# Fitting a nanobody to a gene transfer agent family protein

This site, on a gene transfer agent family protein from Rhizobiaceae, posed a mixed chemical problem. A binder had to cover greasy helical side chains while also accommodating exposed backbone and charged loops. All structures and effects described here came from computation, not experiment.

Target: MTVWKGGDHRFELRIGEFRALQSATGVGPLFLLGRIAGSQWFVDDIIETVRLGLIGGGVDDQAAKKLVDKVLVDNPTEIFKHAPLALFIIKTSLMGDDNDPVGEDDQGEQNAGSVTNSVA

Starting nanobody, numbered sequentially along the chain: QVQLVESGGGLVQAGGSLRLSCTASGYTGGIFAMAWYRQAPGKERELVAAIALYEIEIYADSVKGRFTISRDNTKNTVSLQMDSLKPEDTAVYYCNADGWDPGRRRFGSFWGQGTQVTVSS

Here is the predicted structure of the unmutated complex.
Amino acid sequence: MTVWKGGDHRFELRIGEFRALQSATGVGPLFLLGRIAGSQWFVDDIIETVRLGLIGGGVDDQAAKKLVDKVLVDNPTEIFKHAPLALFIIKTSLMGDDNDPVGEDDQGEQNAGSVTNSVA
Amino acid sequence: QVQLVESGGGLVQAGGSLRLSCTASGYTGGIFAMAWYRQAPGKERELVAAIALYEIEIYADSVKGRFTISRDNTKNTVSLQMDSLKPEDTAVYYCNADGWDPGRRRFGSFWGQGTQVTVSS
Repeated sequence: MTVWKGGDHRFELRIGEFRALQSATGVGPLFLLGRIAGSQWFVDDIIETVRLGLIGGGVDDQAAKKLVDKVLVDNPTEIFKHAPLALFIIKTSLMGDDNDPVGEDDQGEQNAGSVTNSVA
Repeated sequence: QVQLVESGGGLVQAGGSLRLSCTASGYTGGIFAMAWYRQAPGKERELVAAIALYEIEIYADSVKGRFTISRDNTKNTVSLQMDSLKPEDTAVYYCNADGWDPGRRRFGSFWGQGTQVTVSS
């Protein structure tokens, strides 16, 4: 359950939402993650991640669109502020909660993001 | 590299409160979210709460309304206020940080060593 500007909702990208997100943004999910994190995002990178995350979390398509229009589309200054939410949605949907407590996903080595291949 | 140090765990009676703290040190640029996970014996590790930049908070259903995550803007510190504790909250609690290194174009996820929380009836 996420507390955000649009209320309290679950966010998840299942395979159907990932495919729709790829179609909407023109890139794969790891590239998208890097593009958002590097502050080179298009507005639809944020908007569509949040909208599709709501749908994967159980909100119906029409309600998700209305909510995202109200919070983001009608208030463009909110789009920038929701980039971290978009990052979290993509990261958790790709990587889940199966993590190694000794560091990054690369066993026995320490460096930032060694197994994520965040951009190519 | 990011190093995370948890504190504030311990033994408490049911209905009591604890406050966990986690401080990030080292290269902390690009951290966009910090979180608490927990793992009870014989169970999978689960997300308890997360806080992303710009006041976005995520809670597991089992803790919403009882736990509050917060971040200190001037310190790389995240806290978890745990109120109305129940025996089922007993677990090792782990701090987690997610970051992006723009120079290396790499995503990173960093973990603390964990702190034990035990809630007795």

Each mutant was built from the running best and compared with it. Swaps always refer to nanobody residues.

## CDR1 and the helical face

The first mutant combined F32W in CDR1 with G99R in CDR3. F32 lay against target L87, while G99 had no stable partner. The pair was expected to enhance affinity greatly and became the running best. The nanobody shifted, and W32 spread across target P84, L87 and F88, whereas R99 found no lasting contact. The larger ring was the likelier cause, though neither swap was tested alone.

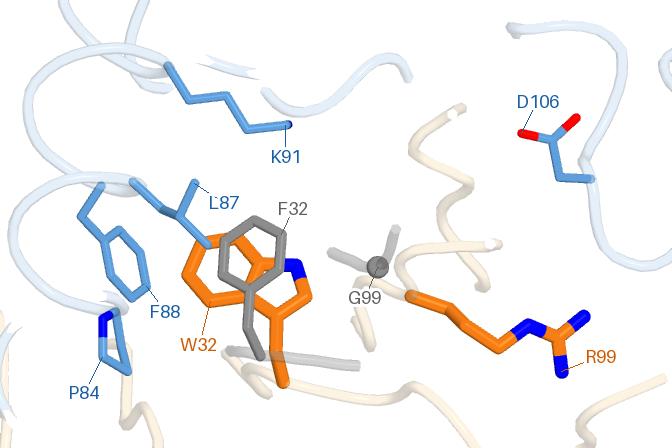
F32W and G99R with target P84, L87, F88, K91 and D106, showing old side chains in gray, new ones in orange and target residues in blue. In every panel, a dashed line is a polar contact in that particular model; only those that persist from model to model count as bonds in the text.

W32Y then replaced that broad ring, alongside G108A at a CDR3 position with no steady partner. This mutant ranked lower. Y32 retained only target L87 and A108 grazed target D105, suggesting that tyrosine covered too little of the hydrophobic patch.

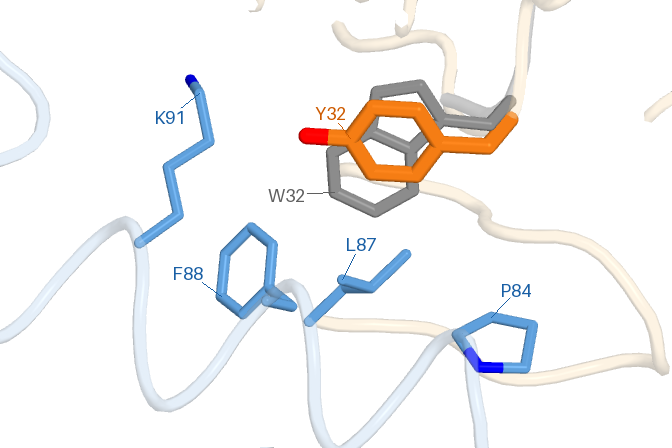
W32Y beside target P84, L87, F88 and K91.

## The flanks of CDR3

R105G and S109N changed CDR3 residues that only brushed the target, R105 at G34, R35 and Q40, and S109 at N99 and Q107. The ranking held steady, and neither was kept. G105 formed a backbone hydrogen bond with target A112 and N109 met target N99, but these loop contacts apparently added little.

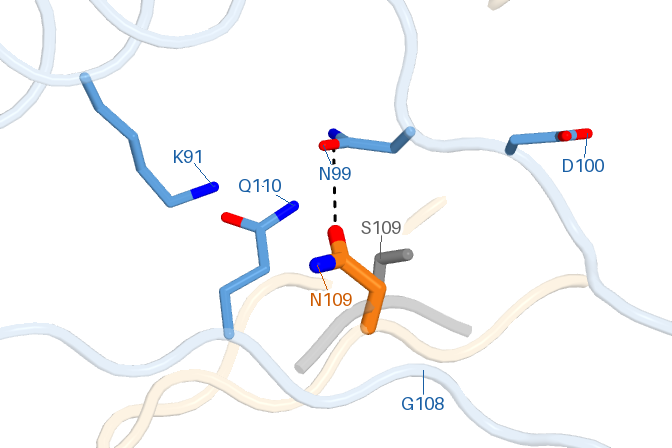
S109N among target K91, N99, D100, G108 and Q110.

Next, S109T was paired with L53V in CDR2, where leucine had skimmed target K81 and P84. Predicted affinity fell. V53 rested against target P84, but the nanobody moved and its N96 lost a hydrogen bond to target N99, which may have outweighed the gain.

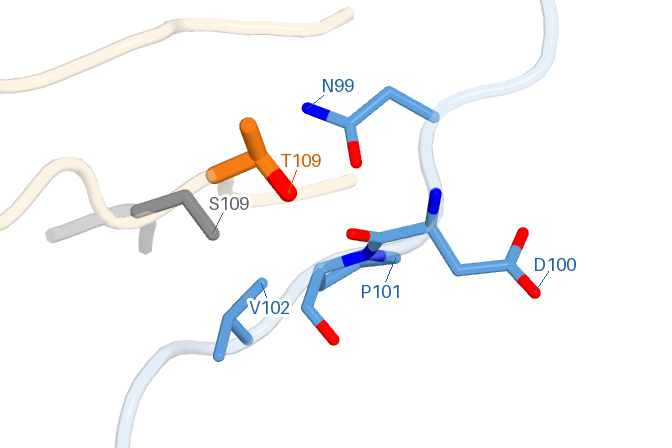
S109T near target N99, D100, P101 and V102.

R105L came with F110L, which removed a CDR3 ring lying against target Q107. The mutant ranked below the running best. Neither leucine found a steady partner, and binder W32 slipped off target P84. Since glycine at 105 had been tolerated, losing F110 was a plausible cause.

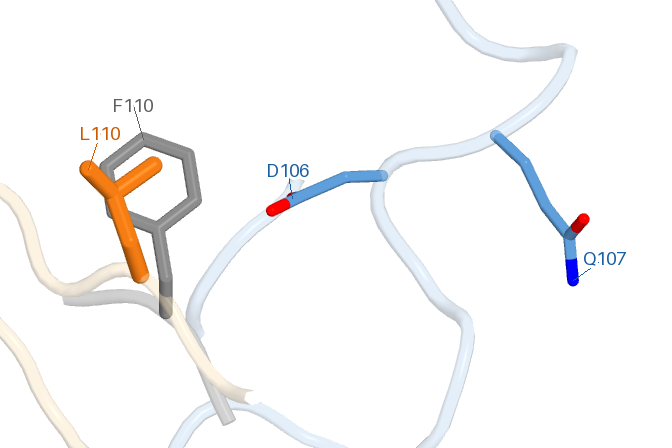
F110L with target D106 and Q107.

## CDR2 and its neighbours at the interface

I56V shortened a CDR2 side chain touching target W4 and L85, while F107P removed a CDR3 ring from target L33, A37 and K91. Together they were expected to reduce affinity sharply. No reliable binding arrangement emerged, perhaps because both swaps took away hydrophobic surface and proline also constrained the loop.

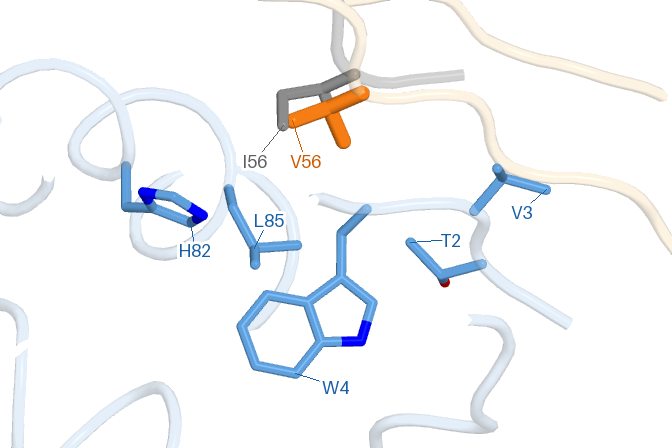
I56V beside target T2, V3, W4, H82 and L85.

I56Y put a ring at the same spot by target W4 and L85, together with R99Y at a position lacking stable contacts. This mutant ranked far lower and could not be placed with confidence. Tyrosine may have crowded the space around 56, but R99Y could also have been responsible.

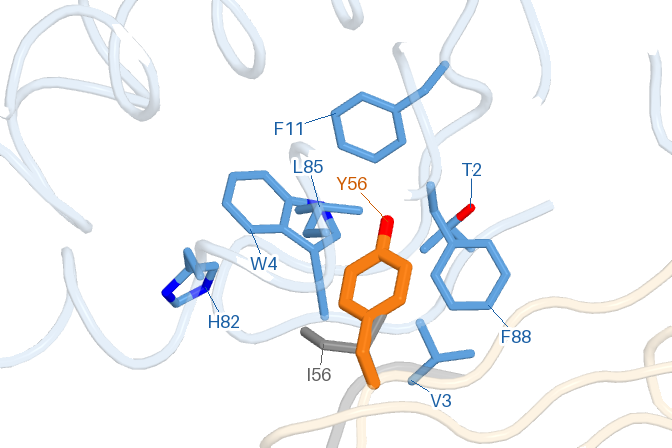
I56Y, laid onto the earlier design's pose, with target T2, V3, W4, F11, H82, L85 and F88.

A52Y and Y59R both lay in CDR2. A52 had grazed target P84, while Y59 made a backbone hydrogen bond with target M1 and leaned on V3. Expected affinity dropped steeply, with no trustworthy model of the complex. Crowding at 52 or a charge beside the target's valine could have explained it.

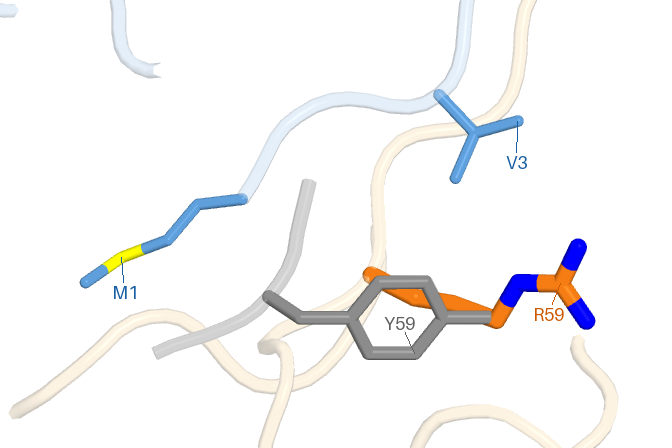
Y59R next to target M1 and V3.

Y54W enlarged the CDR2 ring resting on target F80, K81 and P84. It ranked about level and was not adopted. Tryptophan touched the same residues, so tyrosine probably already covered the useful surface.

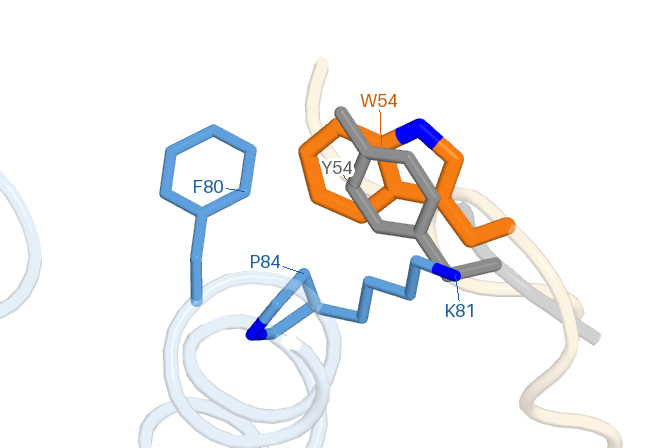
Y54W against target F80, K81 and P84.

## From CDR3 back to the helical face

R104N removed a CDR3 salt bridge to target E109. On its own, it was expected to reduce affinity greatly. Asparagine found no steady partner, and as the nanobody shifted, its W32 lost target P84 and its F107 lost target K91. The long, positive arginine seemed to help hold the wider interface in place.

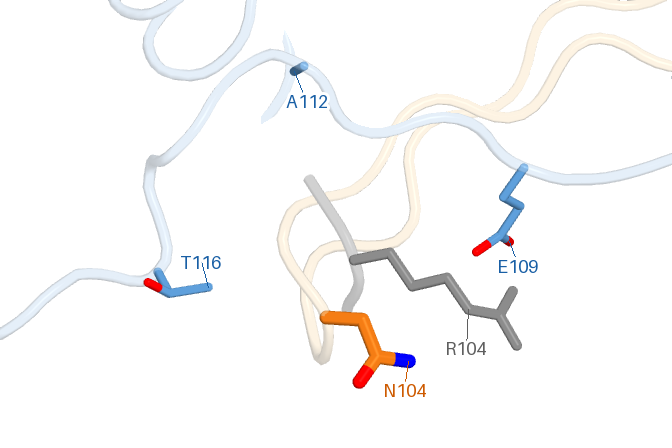
R104N with target E109, A112 and T116.

Y54M and Y59N took the rings away from target F80, K81 and P84 and from target V3, respectively. The mutant ranked much lower. Its position on the target was uncertain, plausibly because CDR2 had lost both aromatic supports at once.

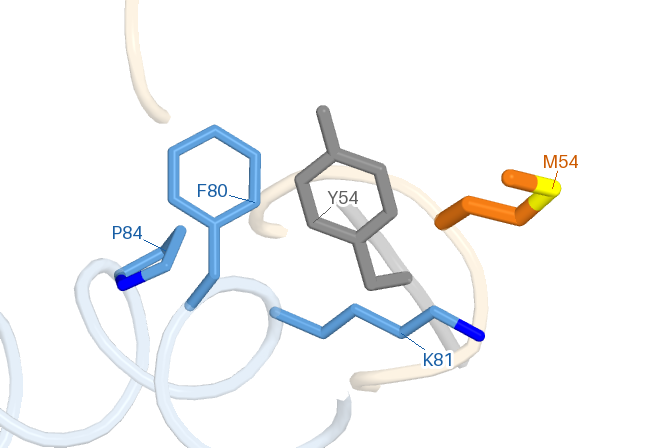
Y54M beside target F80, K81 and P84.

A33L lengthened a CDR1 residue that had no steady contact in the running best. This swap was expected to enhance affinity and was carried forward. The leucine reached target F88, and a shift brought binder W32 against target K91. Filling the gap beside F88 apparently outweighed lost contacts with target W4 and Q107.

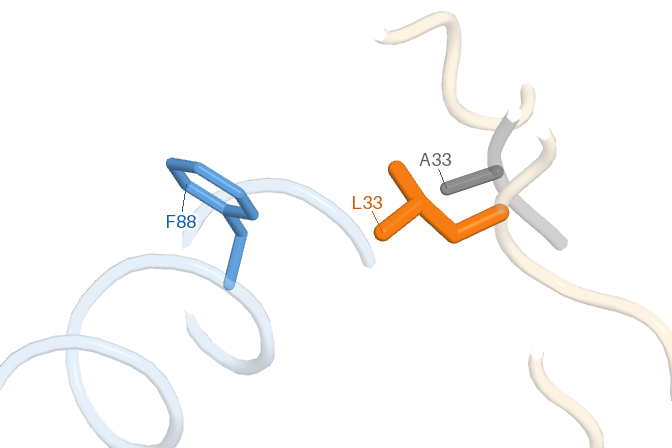
A33L next to target F88.

## The target's first strand and the rim

Y59M changed the residue that hydrogen bonded to the backbone of target M1 and covered V3. It ranked lower. The hydrogen bond survived but the V3 contact did not, suggesting that the ring contributed something backbone pairing could not replace.

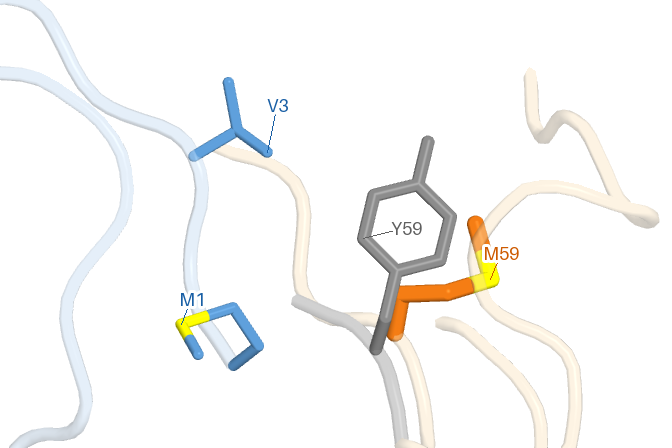
Y59M with target M1 and V3.

Y27W in CDR1 and P102Y in CDR3 altered residues without stable target partners. Expected affinity was essentially unchanged, so the running best stood. W27 stayed out of contact, while Y102 touched target G38 and hydrogen bonded to S39. These additions at the rim brought no evident benefit.

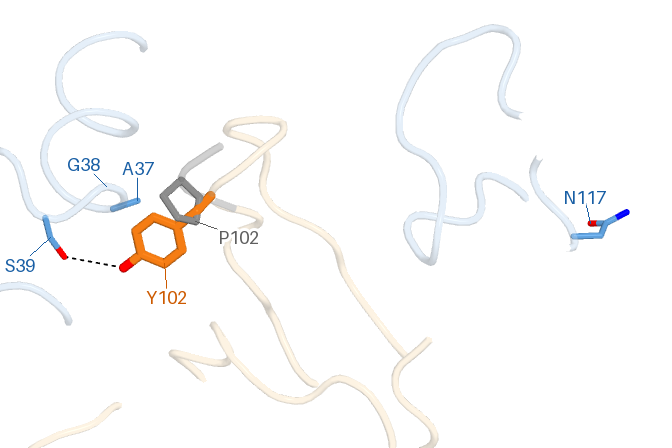
P102Y near target A37, G38, S39 and N117.

I58V trimmed a CDR2 side chain lying against target T2 and F88. The mutant ranked much the same and was set aside. Valine kept both contacts, so the extra methyl group appeared dispensable.

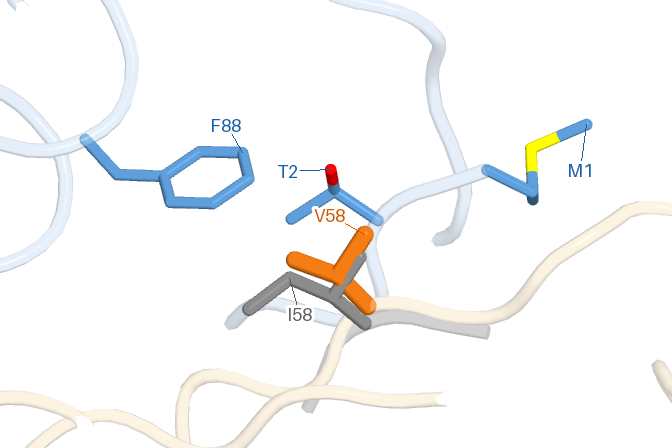
I58V with target M1, T2 and F88.

## Around the target's P84

A52L in CDR2 was combined with G108E in CDR3, where the old residues had only brushed target P84 and D106, respectively. This mutant ranked higher and became the running best. L52 settled against target P84 and F88, E108 met target T116, and binder I56 regained target W4. Leucine plausibly filled a gap too tight for tyrosine, although the credit could not be divided between the swaps.

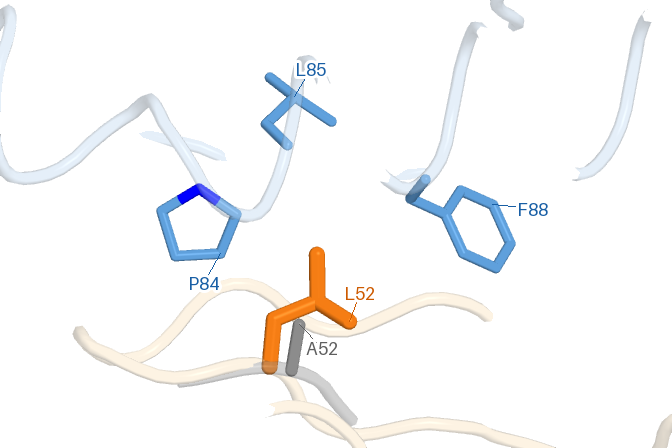
A52L beside target P84, L85 and F88.

Y54P and Y59L again replaced the ring on target F80, K81 and P84 and the ring on target V3. They were expected to reduce affinity. P54 had no lasting contact, and L59, like methionine before it, kept only the backbone bond to target M1. Lost aromatic coverage was the likely cost.

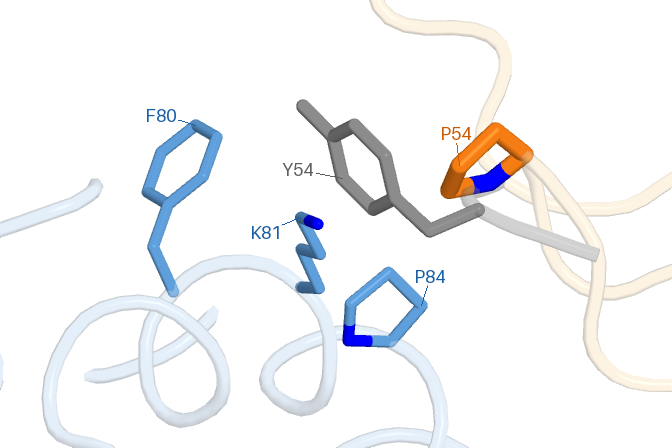
Y54P with target F80, K81 and P84.

W32G removed the ring spanning target P84, L87, F88 and K91, while Y54R replaced the one on target F80, K81 and P84. The mutant ranked far below the running best. Neither new residue held onto the target, presumably leaving much of the greasy helical face uncovered.

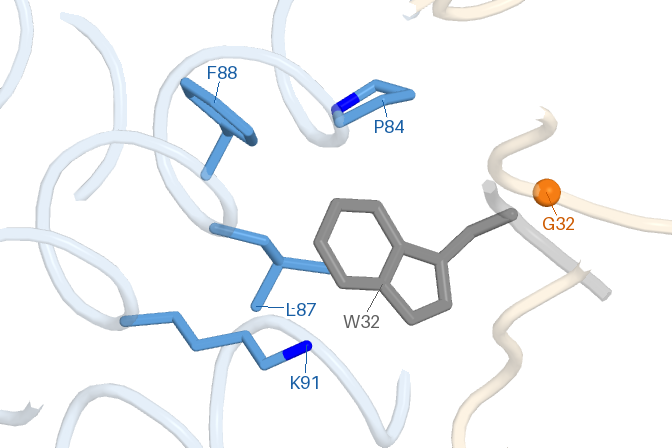
W32G beside target P84, L87, F88 and K91.

## What the target wanted

The best design overall carried F32W, A33L, A52L, G99R and G108E. It ranked far higher than the start, with a confidently predicted interface.

Final sequence: QVQLVESGGGLVQAGGSLRLSCTASGYTGGIWLMAWYRQAPGKERELVAAILLYEIEIYADSVKGRFTISRDNTKNTVSLQMDSLKPEDTAVYYCNADRWDPGRRRFESFWGQGTQVTVSS

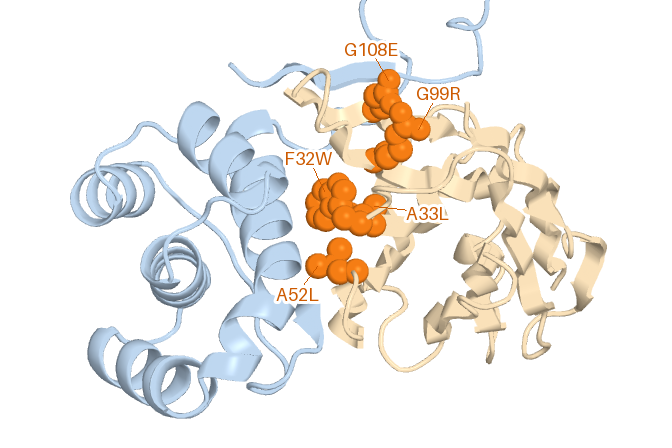
The final complex, with the target in pale blue, the binder in pale orange and side chains that differ from the start as orange spheres.

The predictions favored close hydrophobic coverage of the target helix around P84, L87 and F88. On the nanobody, that meant tryptophan at 32, leucine at 33 and probably at 52, tyrosine or tryptophan at 54, and isoleucine or valine at 58. Binder residues 57 and 59 paired with the backbone of the target's first strand, where tyrosine at 59 was preferred.

The models also favored keeping binder R104, although its salt bridge was not among the final contacts. Binder I56 and F107 looked worth preserving, on the weaker evidence of paired swaps. The charged links in the final model joined binder D61, K64 and D98 to target R10, D8 and K91, respectively, but were never varied.

The changes to avoid, by these predictions, were shrinking the ring at 32, giving up the aromatics at 54 and 59, and replacing R104 with a short neutral residue. Extra contacts at the rim offered little compared with filling gaps on the helical face.